# Supplementary Note: Sequence Edits in an Antibody Fv Directed at Bacterial bS16

Target, small ribosomal subunit protein bS16 from Bacteria: MVKIRLKRMGKKRKPFYHVVVADARTARDGKIIDKVGTYDPMTTPSTINIDLEKVTTWIKNGAKPTETAKKLIDIAEKAGK

Starting design, VH and VL, each numbered sequentially along its chain: VH: QVQLQQPGTDLVKPGASVKLSCKASGYAIILAFIHWVKQRPGQGLEWIGNILGIDNTINQNEKFKNKATLTVDKSSSTAYMHLSSLTSEDSAVYYCAIWFDDSSYWGQGTTLTVSS VL: DIVMTQSQKFMSTSVGDRVSVTCKASQNINSYVAWYQQKPGQSPKALIYSASTRASGVPDRFTGSGSGTDFTLTISDVQSEDLTEYFCEQNYNGRYTFGGGTKLEIK

Co-folded model of the target and the binder:
């Protein structure tokens, strides 16, 4: 099963996330299939960059977003980004 | 849309502890840092700290290290700030706030009165 | 900690005037500054972020400028509802610091 999830890339106290497509059987720090965006919670306001075309394609192909990834995707869709 | 709900007032005695709540609704609750800000009457804003619901990352003003403890309950979408060993210096309005999508969202504030 | 200094606690102005509120950082913080308005008995409201970008729904008469250590919030064509308090805030290093505030009063 293929998931769309957040992968933490930042340091302690400096979180930064990649939004990635990965096999659900892969460890959270394991190999990714594709990168579809970024999320920087440290900026004011938070910075969300989602490639909605990639995300739409992966979902149509059966990828399942985690709850957190879905919230980011929903926000990006509302903003038209 | 994002909304932050805080109780309006709380009256406590010196030496006690209190747990202030900030219930968030909308898409950004666990994704954004939830900030806590103190404002004494007639005075400016003082940042206490923040917490990120995704991974419990906490950043805190060292002045409040031994005064305030920040937590998040993801299941209820509620951030908490526990204030210990209360004195009259802790009497203030306490806000929770987030920055999201080109704007900030603030609770209405909880007015804490510490009085004998 | 990065100290944000608003050297003027009070400023007098009139409706229709142009007024500038200043804020100085104790070190270079690039453009990581926000400005807030706070009316009596209300929560703060964001006006400006990233030194010069208006927050959503903020009128064009509010402009922010500066970078490095010196920042300015300018209000053109002051309205009666603008006669309230303004705070700058740095967010450069994941630790947040507010300025002491500047109250705009009627002349």
């Amino acid at each position: 099963m293929v998931k769309i999830r957040l992968k933490r890339m930042g340091k302690k106290r400096k979180p930064f996330y990649h939004v990635v497509v990965a096999d659900a059987r892969t460890a959270r720090d394991g190999k990714i299939i594709d990168k579809v965006g970024t999320y920087d919670p440290m900026t004011t306001p938070s910075t969300i960059n989602i490639d909605l075309e990639k995300v739409t394609t992966w979902i149509k192909n059966g990828a399942k977003p985690t709850e957190t990834a879905k919230k980011l995707i929903d926000i990006a869709e509302k903003a038209g980004k | 849309q994002v909304q932050l709900q805080q109780p309006g007032t709380d009256l406590v005695k010196p030496g006690a502890s209190v747990k202030l709540s900030c219930k968030a609704s909308g898409y950004a609750i666990i994704l954004a840092f939830i900030h806590w800000v103190k404002q004494r009457p007639g005075q400016g804003l003082e940042w206490i700290g923040n917490i990120l619901g995704i991974d419990n990352t906490i950043n805190q003003n060292e002045k409040f290290k031994n005064k305030a403890t920040l937590t998040v309950d993801k299941s209820s979408s509620t951030a908490y700030m526990h204030l210990s060993s209360l004195t009259s210096e802790d009497s203030a309005v306490y806000y929770c706030a987030i920055w999201f999508d080109d704007s900030s969202y603030w609770g209405q504030g909880t007015t804490l009165t510490v009085s004998s | 900690d990065i100290v944000m200094t608003q050297s003027q606690k009070f400023m007098s102005t009139s409706v229709g005037d142009r007024v500038s509120v200043t804020c100085k950082a104790s070190q270079n913080i690039n453009s990581y500054v926000a400005w807030y308005q706070q009316k009596p008995g209300q929560s703060p409201k964001a006006l400006i972020y990233s030194a010069s970008t208006r927050a959503s729904g903020v009128p064009d008469r509010f402009t922010g400028s500066g970078s490095g250590t010196d920042f300015t919030l300018t209000i053109s064509d002051v309205q009666s509802e603008d006669l309230t308090e303004y705070f700058c805030e740095q967010n450069y290093n994941g630790r947040y610091t507010f300025g002491g505030g500047t109250k705009l009063e009627i002349k």

All structures and outcomes below were computed, not measured: the verdict on each edit reflects a predicted interface, not an affinity determined in the laboratory.

## VH A to P at position 32

The first mutant carried A to P at position 32 of VH, in CDR-H1, and its modelled interaction became much stronger. The contacts hardly account for this, since A32 only grazed target Y39 and P32 did the same. Proline restricts the backbone, so a steadier loop is a possible reason. P32 entered the working design.

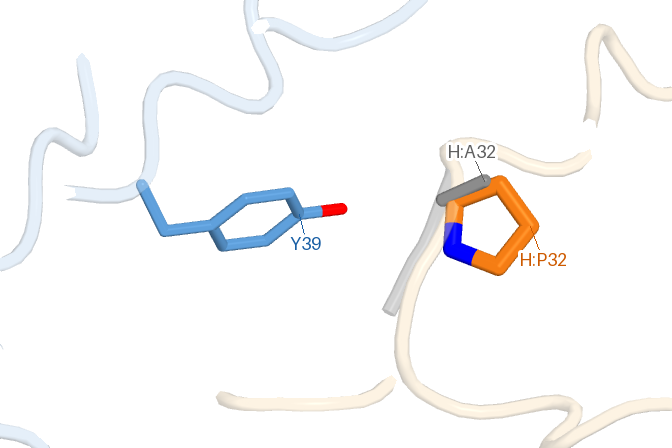
VH A32P beside target Y39, with the old side chain in gray, the new one in orange and the target residue in blue. The close-ups each come from a single predicted structure, whose polar contacts are dashed; a bond that most other predictions lack is treated as absent in the text.

## VL Y to G at position 49

Y to G at position 49 of VL, a framework residue, was predicted to diminish binding. Y49 had packed against target P45, whereas G49, with no side chain, held no lasting contact. Two neighboring VL contacts with target T44 also disappeared: the packing of N91 and the hydrogen bond of Y96. Loss of the aromatic surface beside proline probably contributed. The working design kept Y49.

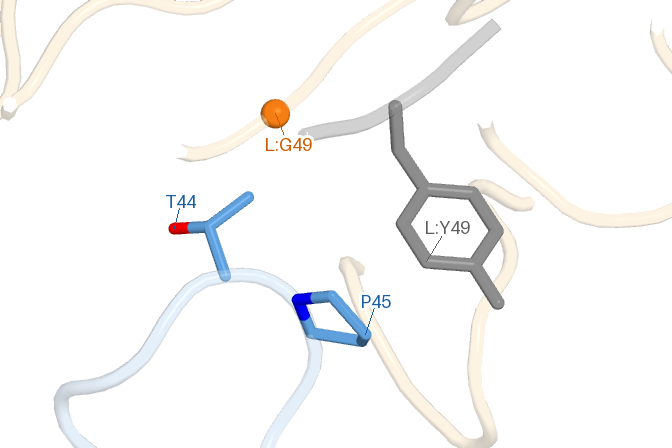
VL Y49G, shown with target T44 and P45.

## VH S to L at position 104 and VL N to D at position 91

This mutant combined S to L at position 104 of VH (CDR-H3) with N to D at position 91 of VL (CDR-L3). Together the edits were predicted to be severely damaging. In the working design, S104 had no lasting target contact, while N91 packed against target T44. The mutant's modelled pose was too uncertain to show what replaced them, and the pairing leaves each edit's share unknown. Both original residues were retained.

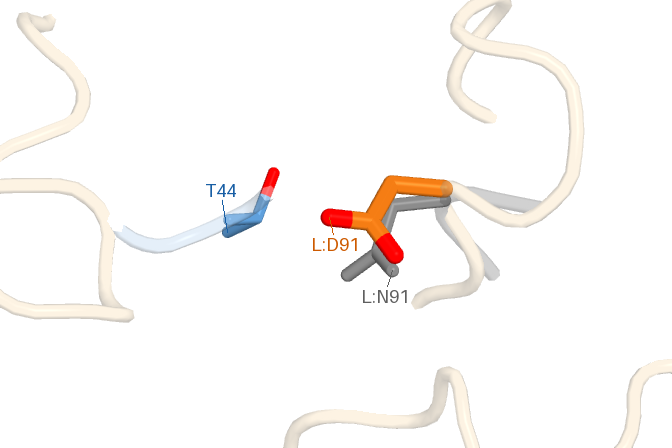
VL N91D near target T44, with the variant laid onto the earlier design's pose.

## VH A to P at position 28 and VL S to N at position 31

Here A to P at position 28 of VH (CDR-H1) was joined by S to N at position 31 of VL (CDR-L1), and computed binding went up. A28 had made no lasting contact, but P28 packed against target K71. Position 31 of VL stayed clear of the target before and after. The new contact makes P28 the likelier contributor, though the edits were never separated. Both were carried forward.

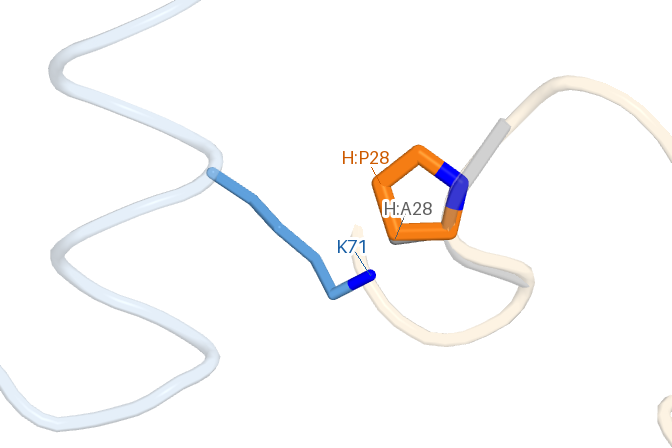
VH A28P, shown with target K71.

## VH L to V at position 52

L to V at position 52 of VH, in CDR-H2, made the modelled interaction far weaker. L52 had packed against target P15 and P41. Valine is also hydrophobic but smaller, so it may have filled the space between these prolines less well. The mutant's pose was not reliable enough to confirm that, and L52 stayed.

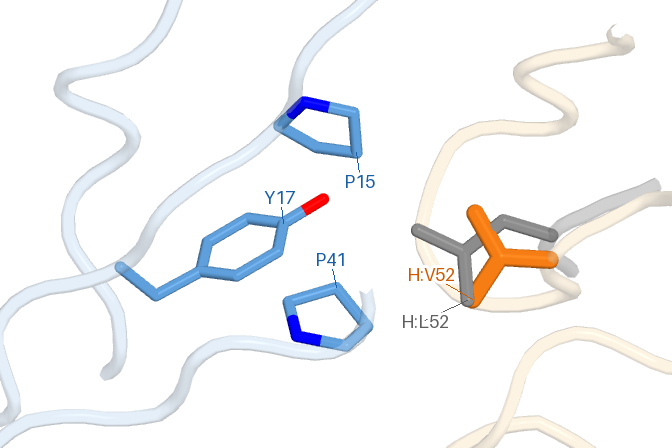
VH L52V, with target P15, Y17 and P41 drawn.

## VH D to S at position 102

D to S at position 102 of VH, in CDR-H3, was predicted to be damaging. Both residues only brushed target P45, so the listed contacts do not explain the decline. Serine does remove a negative charge facing a target rich in lysine and arginine, which may have mattered even though no salt bridge was modelled for D102. The working design was unchanged.

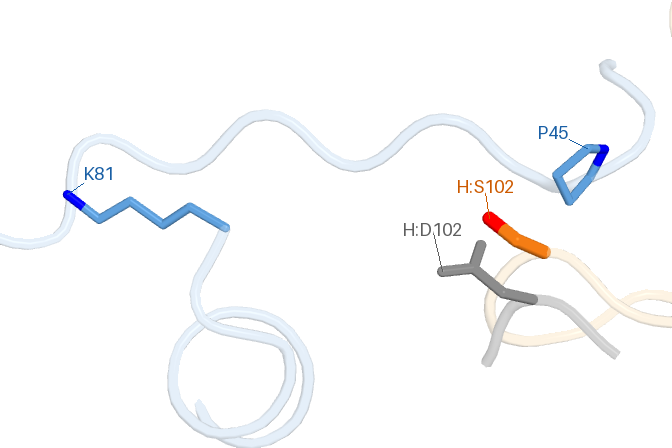
VH D102S near target P45 and K81.

## VH T to S at position 57

With T to S at position 57 of VH, in CDR-H2, computed binding went down. T57 had packed against target R13 and P15; S57 kept P15 but lost R13. Serine lacks threonine's methyl group, and this small loss of nonpolar surface is a plausible cause. T57 was retained.

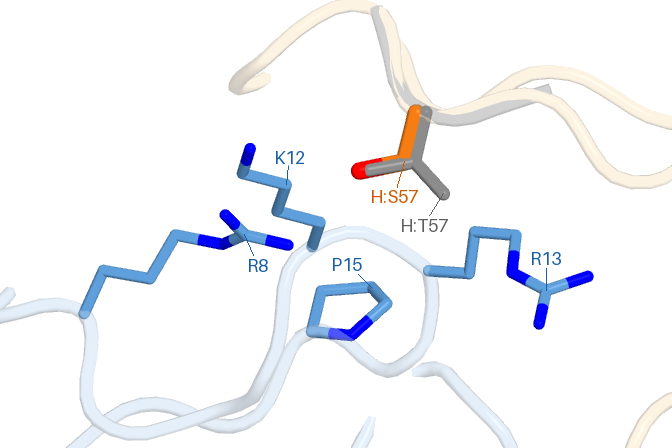
VH T57S among target R8, K12, R13 and P15.

## VH I to W at position 54

I to W at position 54 of VH, in CDR-H2, was predicted to diminish binding strongly. I54 had packed against target Y17 and Y39. W54 kept Y17, lost Y39 and reached L6 and T68. Contacts also appeared elsewhere in VH: a backbone hydrogen bond from G26 to K71, and packing of L52 on Y17 and of D101 on I75. These gains did not rescue the prediction; tryptophan's bulk may have suited the site poorly. I54 remained in place.

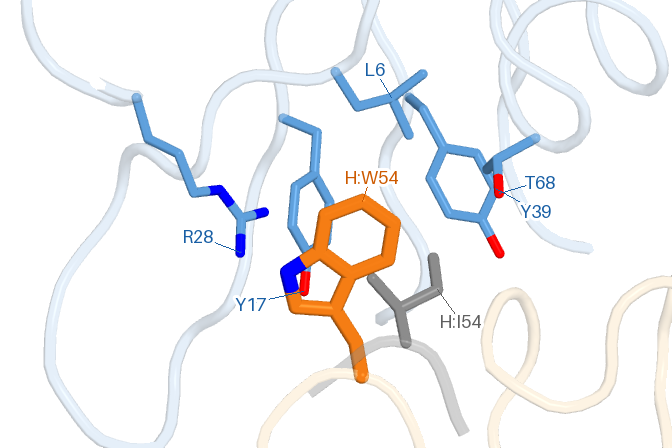
VH I54W, with target L6, Y17, R28, Y39 and T68 drawn.

## VH D to E at position 55

D to E at position 55 of VH, in CDR-H2, was predicted to be tolerated, with essentially no change. D55 had formed a salt bridge with target R8 and a hydrogen bond to Y17. E55 preserved both, as its matching negative charge would suggest. Nearby, G26 gained a backbone hydrogen bond to K71 and P28 gained packing on E67 and T68, while I54 lost Y39 and T57 lost R13. Without a predicted advantage, the edit was not carried forward.

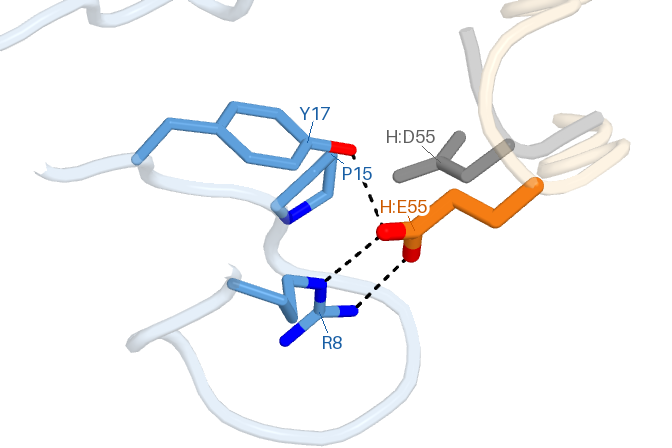
VH D55E, shown with target R8, P15 and Y17.

## VH L to Y at position 52

L to Y at position 52 of VH caused a large drop in computed binding. Y52 still packed against target P15 and P41, and it added packing and a hydrogen bond to Y17. P28 also gained E67 and T68, and L31 gained T68. Against this, D55 lost its hydrogen bond to Y17, I54 lost Y39 and T57 lost P15. The larger, more polar side chain may have disturbed its CDR-H2 neighbors. L52 was kept.

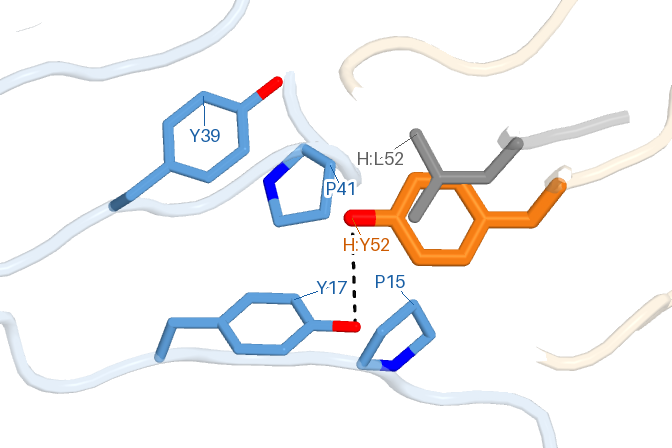
VH L52Y, shown with target P15, Y17, Y39 and P41.

## VH P to Y at position 32

P to Y at position 32 of VH replaced the proline introduced earlier in CDR-H1, and the modelled interaction became much weaker. P32 had only grazed target Y39, whereas Y32 packed against I75. An added contact therefore came with a poorer prediction. Loss of proline's backbone restraint is one possible explanation, but the contacts do not establish it. P32 stayed in the working design.

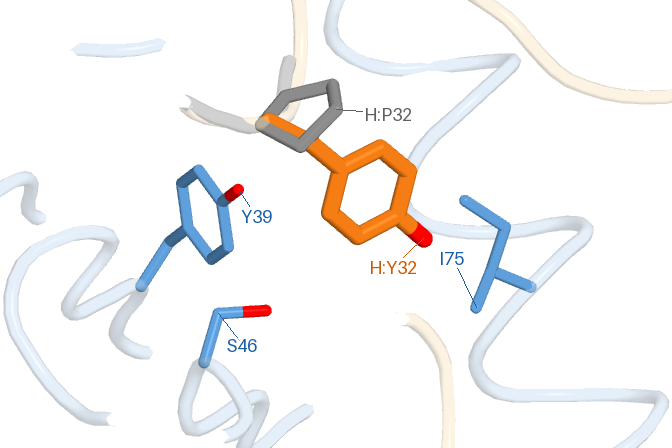
VH P32Y near target Y39, S46 and I75.

## VH I to L at position 58

I to L at position 58 of VH, in CDR-H2, was predicted to be damaging. I58 had touched target R13 only lightly, and L58 made no lasting contact. Both side chains are hydrophobic and similar in size, so so slight a contact change leaves the decline largely unexplained. I58 was retained.

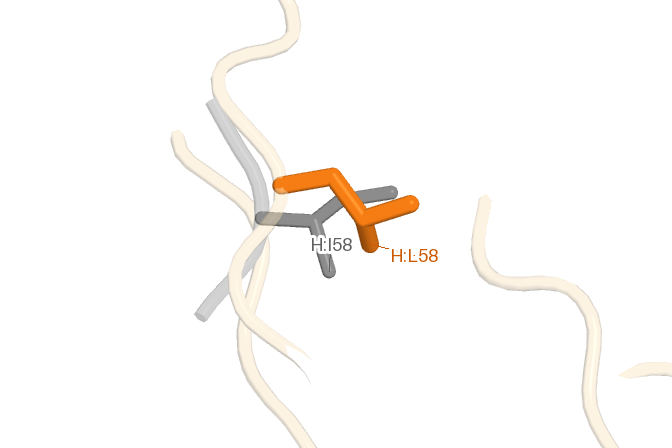
VH I58L, with no target residue close enough to be drawn.

## VL Y to R at position 49

At VL position 49, Y to R lowered computed binding. Unlike the glycine tried there, R49 still packed against target P45, so keeping that contact was not enough. Arginine replaces an aromatic ring with a positive charge, likely a poorer match for a proline on a basic target. Y49 remained.

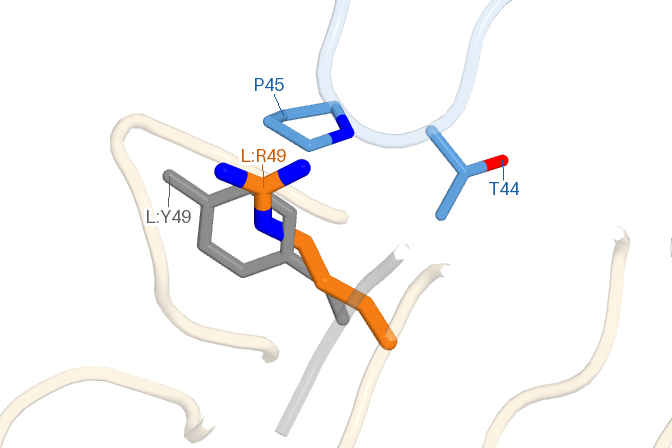
VL Y49R, shown with target T44 and P45.

## VL G to Y at position 94

G to Y at position 94 of VL, in CDR-L3, was predicted to diminish binding. G94 had skimmed target M42, while Y94 packed against both K14 and M42. The contacts alone would have suggested an improvement, so they do not explain the result; a bulky residue in place of flexible glycine may have strained the loop. G94 was kept.

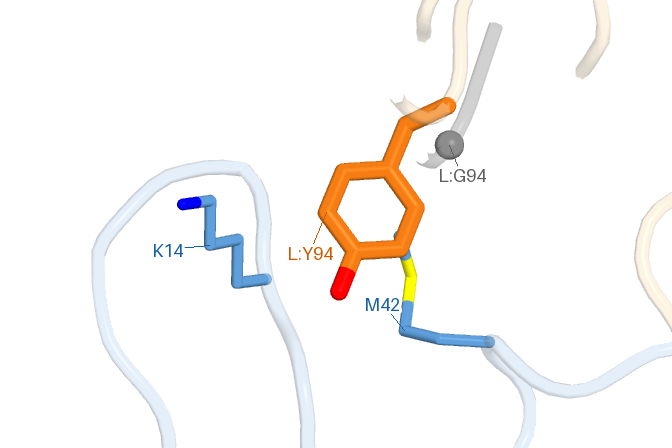
VL G94Y, with target K14 and M42 drawn.

## VH Y to L at position 27

Y to L at position 27 of VH, in CDR-H1, was predicted to be advantageous. In the working design Y27 had no lasting target contact, but L27 packed against target K71. G26 gained a backbone hydrogen bond to K71, and P28 gained packing on E67 and T68, while I54 lost Y39. Leucine's nonpolar side chain may pack well along the carbon chain of K71. L27 joined the working design.

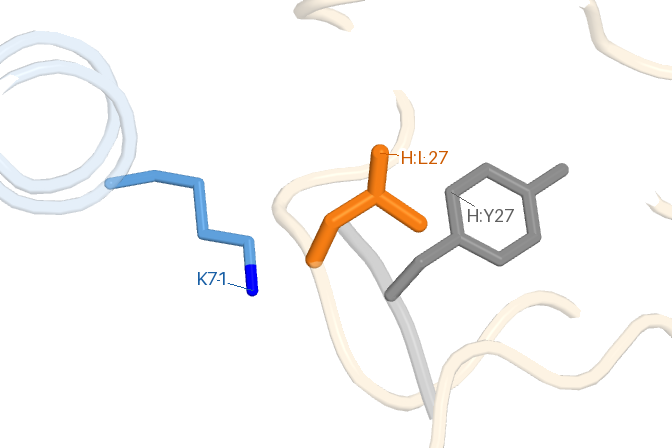
VH Y27L beside target K71.

## VH P to N at position 28 and VH F to Y at position 33

This mutant paired P to N at position 28 with F to Y at position 33, both in CDR-H1 of VH. The combination was predicted to be severely damaging. P28 had packed against target E67, T68 and K71, and F33 against P15, P41 and M42. Both edits add polarity where the contacts were largely nonpolar, a possible reason for the loss. No dependable pose was available, and the two effects cannot be separated. P28 and F33 were retained.

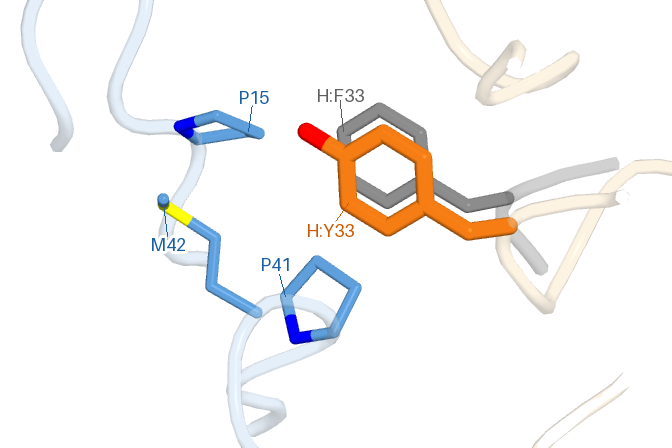
VH F33Y, shown with target P15, P41 and M42.

## VH D to W at position 55

D to W at position 55 of VH made the modelled interaction much weaker. D55 had packed against target R8, paired with it in a salt bridge and hydrogen-bonded to Y17. W55 touched more of the target, packing on R8, G10, K11, K12, P15 and Y17, but it could not form the salt bridge. T57 gained a hydrogen bond to the backbone of K12 and lost its packing on R13 and P15. Loss of negative charge in this basic region probably outweighed the wider contact. D55 stayed.

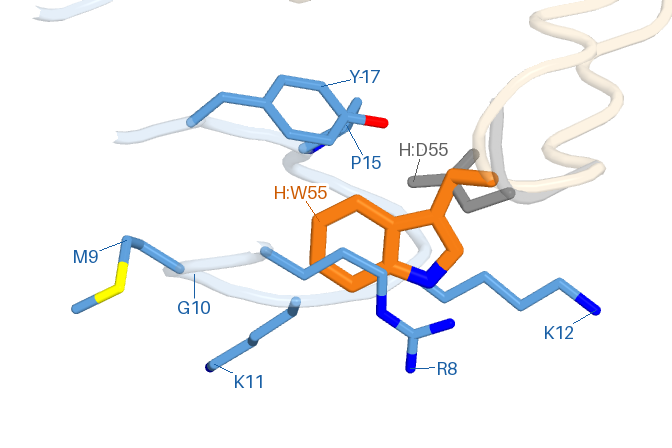
VH D55W among target R8, M9, G10, K11, K12, P15 and Y17.

## Final design

The final working design carried L27, P28 and P32 in VH and N31 in VL. Its predicted binding was far stronger than that of the starting design, and its modelled interface was moderately confident.

Final design, VH and VL: VH: QVQLQQPGTDLVKPGASVKLSCKASGLPIILPFIHWVKQRPGQGLEWIGNILGIDNTINQNEKFKNKATLTVDKSSSTAYMHLSSLTSEDSAVYYCAIWFDDSSYWGQGTTLTVSS VL: DIVMTQSQKFMSTSVGDRVSVTCKASQNINNYVAWYQQKPGQSPKALIYSASTRASGVPDRFTGSGSGTDFTLTISDVQSEDLTEYFCEQNYNGRYTFGGGTKLEIK

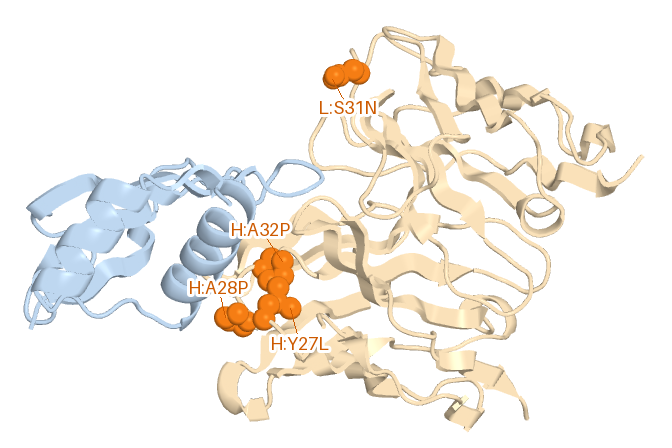
The whole final complex, with the target in pale blue, the binder in pale orange and the side chains that differ from the start as orange spheres.

## What this target favors in a binder

The predictions favored a mostly nonpolar VH surface with a negative charge at one point. In CDR-H2, L52 sat against target P15 and P41, and both a smaller valine and a larger tyrosine were strongly disfavored. I54 covered Y17, where tryptophan fared badly. Position 55 called for an acid to pair with R8: aspartate and glutamate scored alike, while tryptophan failed despite broader contact. T57 was preferred to serine beside R13 and P15.

In CDR-H1, leucine at position 27 was favored near K71. Proline at position 28 looked favorable near E67, T68 and K71, but it was only ever tested alongside other edits. Proline at position 32 was preferred to both alanine and tyrosine, for reasons the contacts do not settle. F33 covered P15, P41 and M42; its change to tyrosine was tested only in a pair, so that lesson remains tentative.

In VL, an aromatic residue at position 49 suited P45 better than glycine or arginine did. N91 and Y96 both met T44, though the evidence on N91 comes from a paired edit.

The predictions advise against removing the acid opposite R8, resizing L52, or adding bulk merely to gain contacts. Tyrosine at position 94 of VL and tryptophan at positions 54 and 55 of VH all reached additional target residues, yet each was predicted to weaken binding.